Redesigning a minibinder for a DUF3617 protein

The starting design is a 92-residue minibinder that rests its first and third helices against a DUF3617 domain-containing protein from an unclassified Sphingomonas. All structures and binding outcomes here are computed predictions, not laboratory measurements.

Target sequence: MPRVPLFAALALPLAACGSGGPTVTATNASMAEVATKVADASAGGDMISPGRWEGTMTMHHMQMPDMDKVPPAARAQLERRMGAARPFVSCVTEEEIKAQHGFFTGEDADNKSCRYDHFTMAGGKIDAAMKCTMPTGAMTTAMTGTYSPDAYHMDMASKTEGNAAIGGMSISIDARRAGACRGTPDEH

Starting binder: DDDIDFDDDDDDIVKDVYELGLIALEEPFDDDDDDEIRKRKKRELIEFVKEAKEIFKPLPKSGSGGIFGIFERIYALYTLFIKFLLKFIDSR

In silico complex, binder last:
């Protein structure tokens, strides 16, 4: 039994560097802090792939301010129509993914009216909660979900408090990458 | 002319709000409304939708770049729309 293959040695350095994939953890952090951490964690590769994305947004719960003042029959029709599943198509470009804002944090990284209570992104899972201070009251938004290069699912819920009433809404988003962007309205 | 046009830059949620408003004009929010009141209410709906188009013009259209922002826009628009519909109920 004379020998072992010699070329196996080249794999060791890459395994040590890539263990665990992108991970972000932040507590009581600004939007800019989270955006920077997400951008740094994404530097070695994208969490979702660029391309044409097709999905569905569904509203699961809605308590809009003053909705209880709408007559019952009209309210029922509004709730049915607003809760209907809504398909969407979007083009995600390499430029948008490489932007300092990151895929899931948005373009308002300098926003000082909002702050993450926590933001966790690891192993294809997101768990986040954000509180915004507005002149009319506080808004809290929670997001949980999963992602891969070709699909994501997000559950989001928000509550607001204001002069008139407490409101709340929850939605889910399911999306899959379905092809190239060429020939779509969102191209470029 | 009491009409409104949508183009490719207009947010789909604003288009849906216009359709909901048209349905509300046909539903009996108030069975006492005559044709002149309904015509005035349609003009008011069109004015609301025109304002909403300007307020809610899309930021970058990638859903991936602003999922929190998309959610907040939907909530804000629906909140404004409910307040607007209550004017229909109160107005003669």
């Amino acid at each position: 039994m004379p020998r072992v293959p010699l070329f196996a040695a080249l794999a060791l350095p890459l395994a040590a560097c890539g263990s665990g994939g992108p991970t972000v953890t932040a507590t009581n952090a600004s939007m800019a802090e989270v955006a920077t951490k997400v951008a740094d964690a994404s530097a070695g590769g994208d969490m979702i792939s660029p391309g044409r994305w097709e999905g569905t947004m569904t509203m699961h719960h809605m308590q809009m301010p003053d909705m209880d003042k709408v007559p019952p029959a009209a309210r029922a029709q509004l709730e049915r129509r607003m809760g209907a599943a809504r398909p969407f198509v979007s083009c995600v470009t390499e430029e948008e993914i490489k932007a300092q804002h990151g895929f899931f944090t948005g373009e308002d990284a300098d926003n000082k009216s909002c702050r993450y209570d926590h933001f966790t992104m690891a192993g294809g899972k997101i768990d986040a909660a954000m509180k915004c201070t507005m002149p009319t009251g506080a808004m809290t938004t929670a997001m949980t979900g999963t992602y891969s290069p070709d699909a994501y699912h997000m559950d989001m819920a928000s509550k607001t408090e204001g002069n008139a009433a407490i409101g709340g809404m929850s939605i889910s988003i399911d999306a899959r990458r379905a092809g190239a962007c060429r020939g779509t309205p969102d191209e470029h | 002319d009491d009409d409104i046009d949508f183009d490719d830059d207009d947010d789909d949620i604003v288009k849906d709000v216009y359709e909901l408003g048209l349905i509300a004009l046909e539903e009996p929010f108030d069975d006492d409304d005559d044709d002149e009141i309904r015509k005035r209410k349609k003009r008011e709906l069109i004015e609301f939708v025109k304002e909403a188009k300007e307020i809610f013009k899309p930021l970058p259209k990638s859903g991936s770049g602003g999922i929190f922002g998309i959610f907040e826009r939907i909530y804000a628009l629906y909140t404004l729309f409910i307040k607007f519909l209550l004017k229909f109920i109160d107005s003669r």

The binder's helix 3 lays I67, F68, F71, I74, Y75, Y78 and I82 along a nonpolar target surface rich in methionine. Near its end, L86 meets the target's D66, K69 and V70. On helix 1, L20 touches the target's L78 and R81, and D16 forms a salt bridge with target R86.

1. Can the G63K/E72K/Y75R/F81W design out-bind the starting one? Prediction: No, it ties. The binder shifts its pose. Its R75 keeps the tyrosine's hydrogen bond to target T160 and adds others to target S158 and the I166 backbone, but leaves target M64. W81 meets target L78 as phenylalanine does, and neither lysine finds a firm partner. The starting design remains the incumbent.

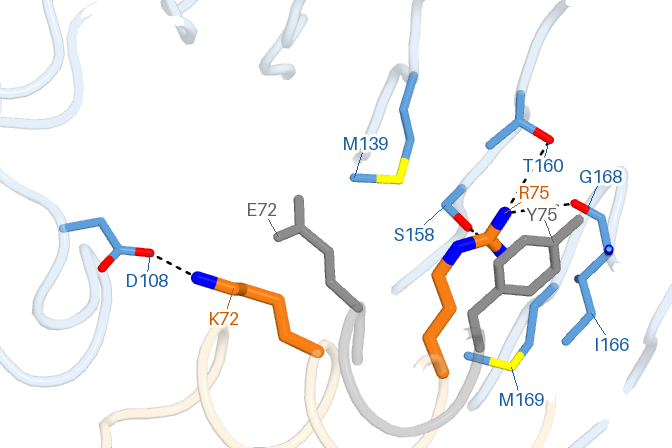
Y75R and E72K near target M139, S158, T160 and I166, with old side chains gray, new ones orange and target residues blue. Dashes in these pictures mark polar contacts in a single prediction; the text goes by what most predictions agree on, which may be fewer bonds.

2. Should we expect L20Q/S62A/I82L/L86D to boost binding? Prediction: No, expect a decline. No reliable pose emerges, so the new contacts are unknown. One plausible cause is that L86D replaces a nonpolar contact with a negative charge beside the target's acidic D66.

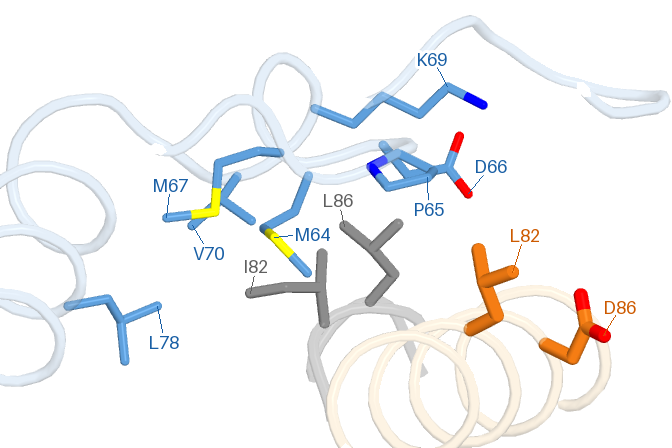
I82L and L86D laid onto the earlier pose, near target M64, D66, K69 and V70.

3. Does L20V improve affinity for the target? Prediction: Yes, affinity improves. Valine keeps leucine's contact with target L78 and trades target R81 for A74 and Q77, while the binder's D16 now rests against R81. The shorter side chain may let helix 1 sit more snugly on the target's helix. L20V is carried forward.

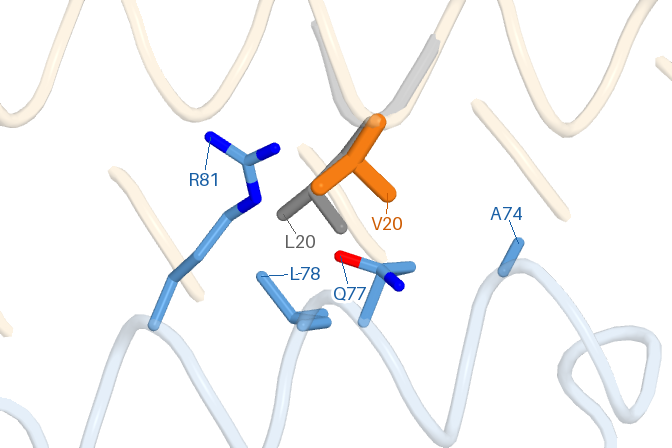
L20V near target A74, Q77, L78 and R81, with the old binder laid onto the new pose.

4. Can D16E/E19Y/F81L out-bind the incumbent? Prediction: No, it falls short. The binder's D16 forms salt bridges with target R81 and R86, whereas E16 holds only R81. E19Y removes another bridge to R81, and F81L preserves contact with target L78. Poorer pairing with the arginines is a likely cause, though no change is tested alone.

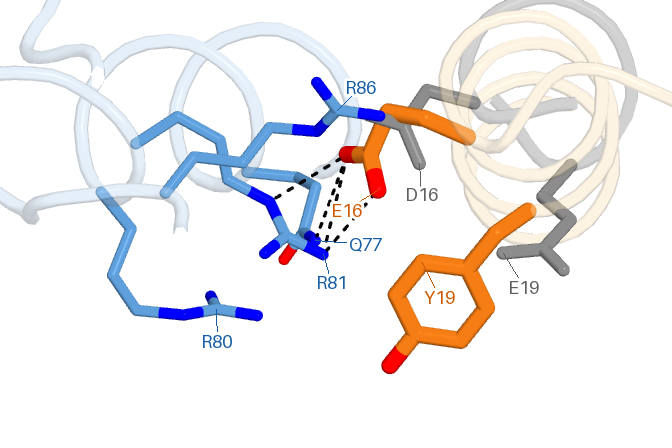
D16E and E19Y near target Q77, R80, R81 and R86.

5. Should we expect Y75F to strengthen binding? Prediction: No, expect no change. Without its hydroxyl, the ring still lies against target M139, T160, G168 and M169, exchanging M64 for I166. The hydroxyl seems dispensable here, and the incumbent stays.

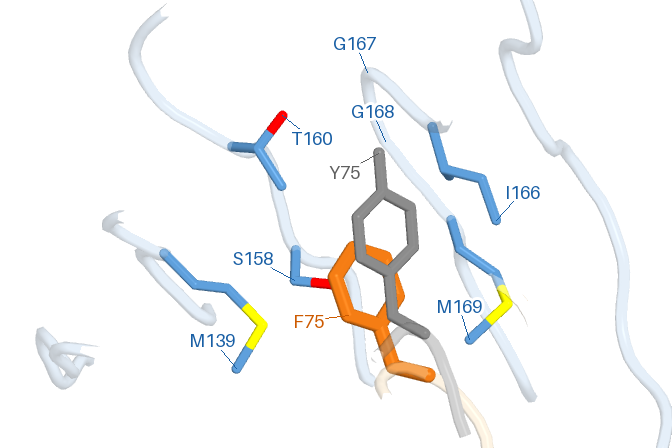
Y75F among target M139, T160, I166 and M169.

6. Does S64R/E72I/R73L raise affinity? Prediction: Yes, affinity rises. I72 gives up glutamate's hydrogen bond to target N111 but stays against target M139. Binder positions 64 and 73 have no lasting contact before or after. Elsewhere, I67 reaches target M156, and Y75 gains hydrogen bonds to target T160 and the G167 backbone. Isoleucine may suit the neighboring methionine better than a charge does, but the credit cannot be divided. All three changes are kept.

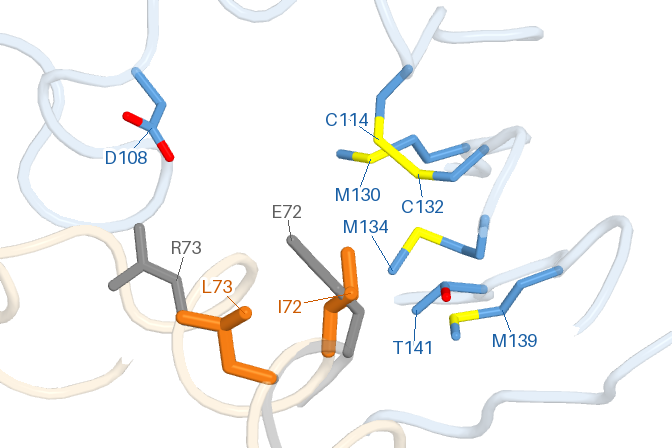
E72I and R73L near target C114, M130 and M139.

7. Can D12Q/A24Q/R64Y/I89K bind more tightly than the incumbent? Prediction: No, it falls far short. Of the replaced residues, only I89 makes a substantial contact, with target P71. The new design cannot be placed with confidence, so contacts cannot explain the size of the loss.

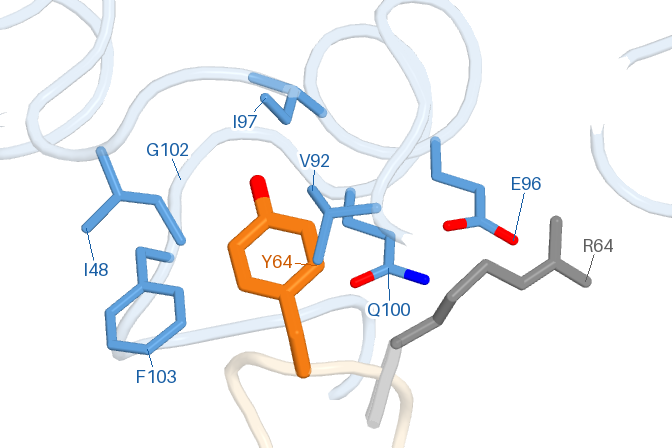
R64Y near target V92, E96, Q100 and F103.

8. Is D12G likely to boost binding? Prediction: No, expect about the same. Aspartate and glycine both merely graze target R86, so there appears to be little to lose or gain. The incumbent keeps D12.

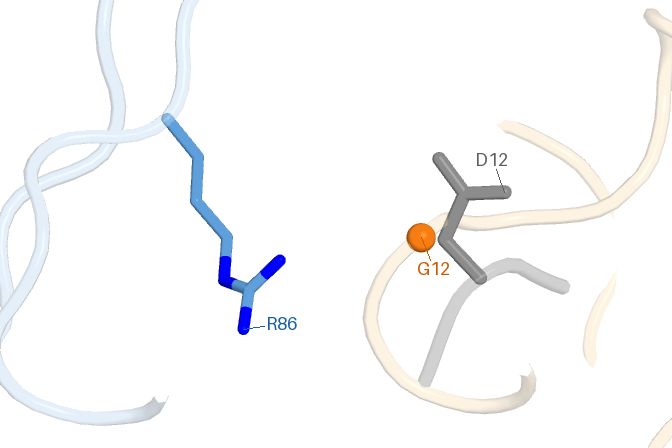
D12G beside target R86.

9. Does Y78L improve affinity? Prediction: Yes, it improves. The tyrosine touches target L78, M82 and M169, while the leucine settles against target M64 and M82. The binder's I13 and D16 also reach target M82, and its K83 meets target T136, although E19 loses its salt bridge and F81 loosens its contact. A compact, branched side chain may fit better among the flexible methionines. This design becomes the incumbent.

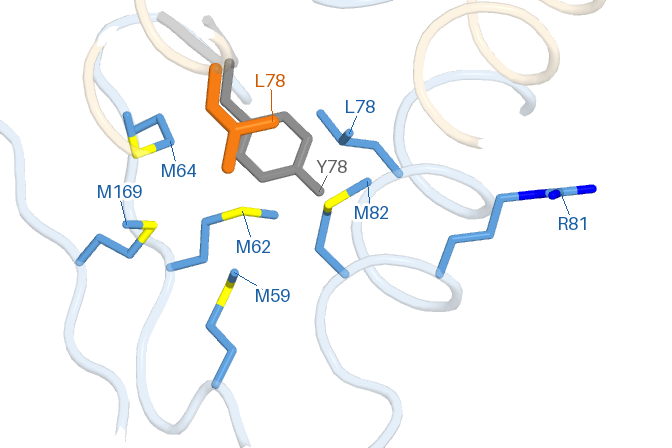
Y78L among target M64, L78, M82 and M169.

10. Can T79S/L80T/F81I out-bind the incumbent? Prediction: No, it falls far behind. The three original residues only brush the target. S79 gains a hydrogen bond to the backbone of target I166, but T80 and I81 hold no steady contact. Meanwhile, I13 loses target M82 and I72 loses target M130. These losses may matter, as may threonine's weaker preference for a helix than leucine's, but the contacts only partly explain so large a drop.

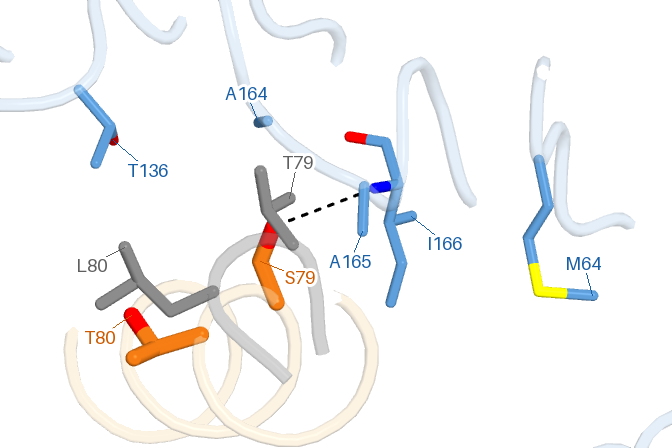
T79S and L80T near target M64, T136 and I166.

11. Should we expect a boost from I89F? Prediction: No, expect no change. Either side chain rests on target P71, and the larger ring finds no additional partner. The incumbent keeps I89.

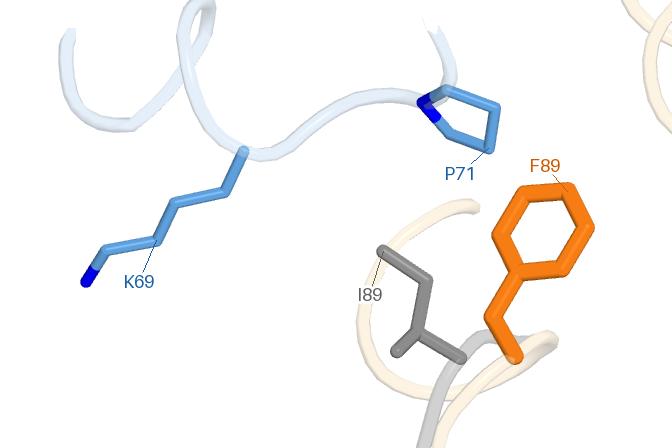
I89F near target K69 and P71.

12. Does L78G increase the binder's affinity? Prediction: No, affinity drops sharply. Leucine sits against target M64 and M82, whereas glycine scarcely reaches M64. The binder's I13 and D16 also lose target M82, and K83 loses target T136. Glycine probably leaves a cavity and may destabilize the helix too.

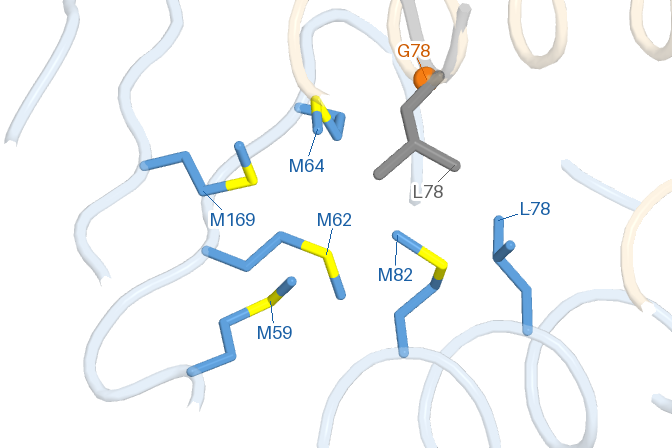
L78G among target M59, M62, M64 and M82.

13. Can L59I/F71S/I72E/T79D out-bind the incumbent? Prediction: No, it falls short. The binder's F71 lies across target T141, M156, A157, S158, M169 and I171. In a shifted pose, S71 instead hydrogen-bonds to target D108 and N111 and touches M130. E72 loses isoleucine's hold on target M130 and M139, while I59 and D79 have no stable partners. The new hydrogen bonds probably cannot repay the lost nonpolar burial.

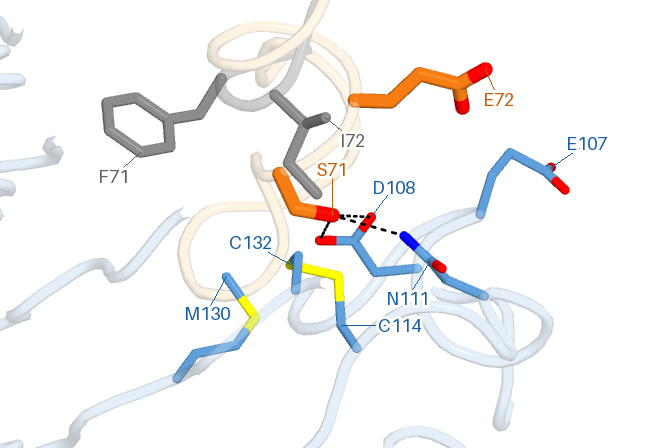
F71S and I72E near target E107, D108, N111 and M130, with the old binder laid onto the new pose.

14. Should we expect E19D/L78K/L86A to boost binding? Prediction: No, expect a decline. D19 gains a salt bridge to target R81, but K78 places a charged side chain against target M59 and M82, and A86 lacks leucine's contact with target V70. The cost of a charge among methionines, together with the smaller residue at 86, may outweigh the bridge.

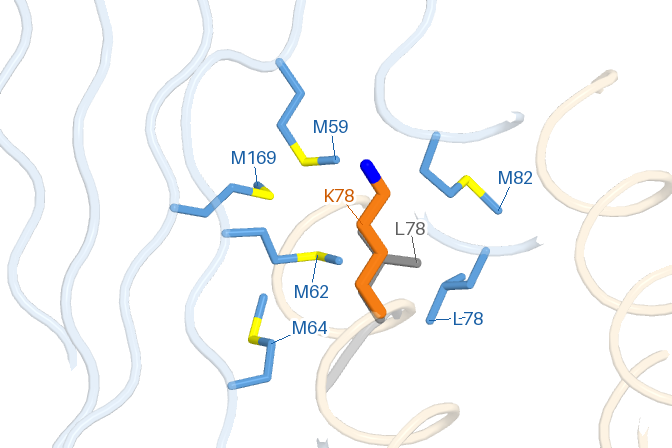
L78K among target M59, M62, M64 and M82.

15. Does P28L/G65K/I67P/F68V improve affinity? Prediction: Yes, affinity improves. L28 reaches target P71, where proline has no steady contact. Replacing a glycine that hardly meets the target, K65 forms salt bridges with target E96 and D186 and a hydrogen bond to the C91 backbone. P67 and V68 give up backbone hydrogen bonds to the target's F103 and F104 loop, yet stay against it. P67 adds target Y152 and M154, while the smaller V68 keeps target M143 but leaves I126, M154 and M156. The new charge pairs may help, and proline is often comfortable at the start of a helix, but no single change is isolated. All four are kept.

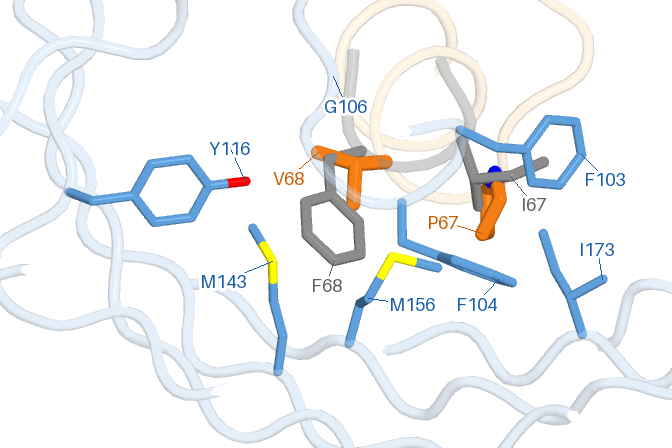
F68V and I67P near target F103, F104, M143 and M156.

Design 15 is the best overall and is predicted to bind far better than the start. It carries L20V/P28L/S64R/G65K/I67P/F68V/E72I/R73L/Y78L.

Final binder: DDDIDFDDDDDDIVKDVYEVGLIALEELFDDDDDDEIRKRKKRELIEFVKEAKEIFKPLPKSGRKGPVGIFILIYALLTLFIKFLLKFIDSR

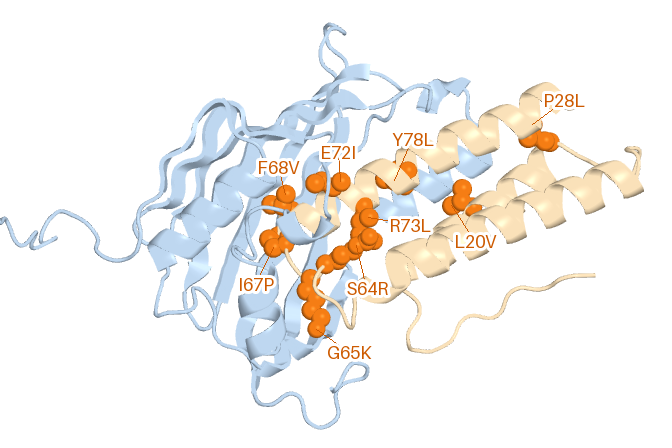
The final complex, with the target pale blue, the binder pale orange and side chains that differ from the start as orange spheres.

The predictions favor a nonpolar face on helix 3, fitted to the target's methionines. The clearest evidence is at binder position 78, where leucine outperforms tyrosine and glycine does far worse than leucine. The favored face also has aromatic F71, aliphatic I72, I74, I82 and L86, and compact P67 and V68, though none is tested alone. Position 75 accepts tyrosine or phenylalanine, and 89 accepts isoleucine or phenylalanine.

Around that core, they favor valine over leucine at binder position 20, with complementary charges at the edges: D16 for target R81 and R86, and K65 for target E96 and D186. They argue against emptying position 78 and, less certainly because the changes come in groups, against a charge at 78, a small polar residue at 71, an acid at 86, or changing 79 through 81 together. Extra hydrogen bonds do not reliably improve predicted binding when nonpolar contacts are lost in exchange.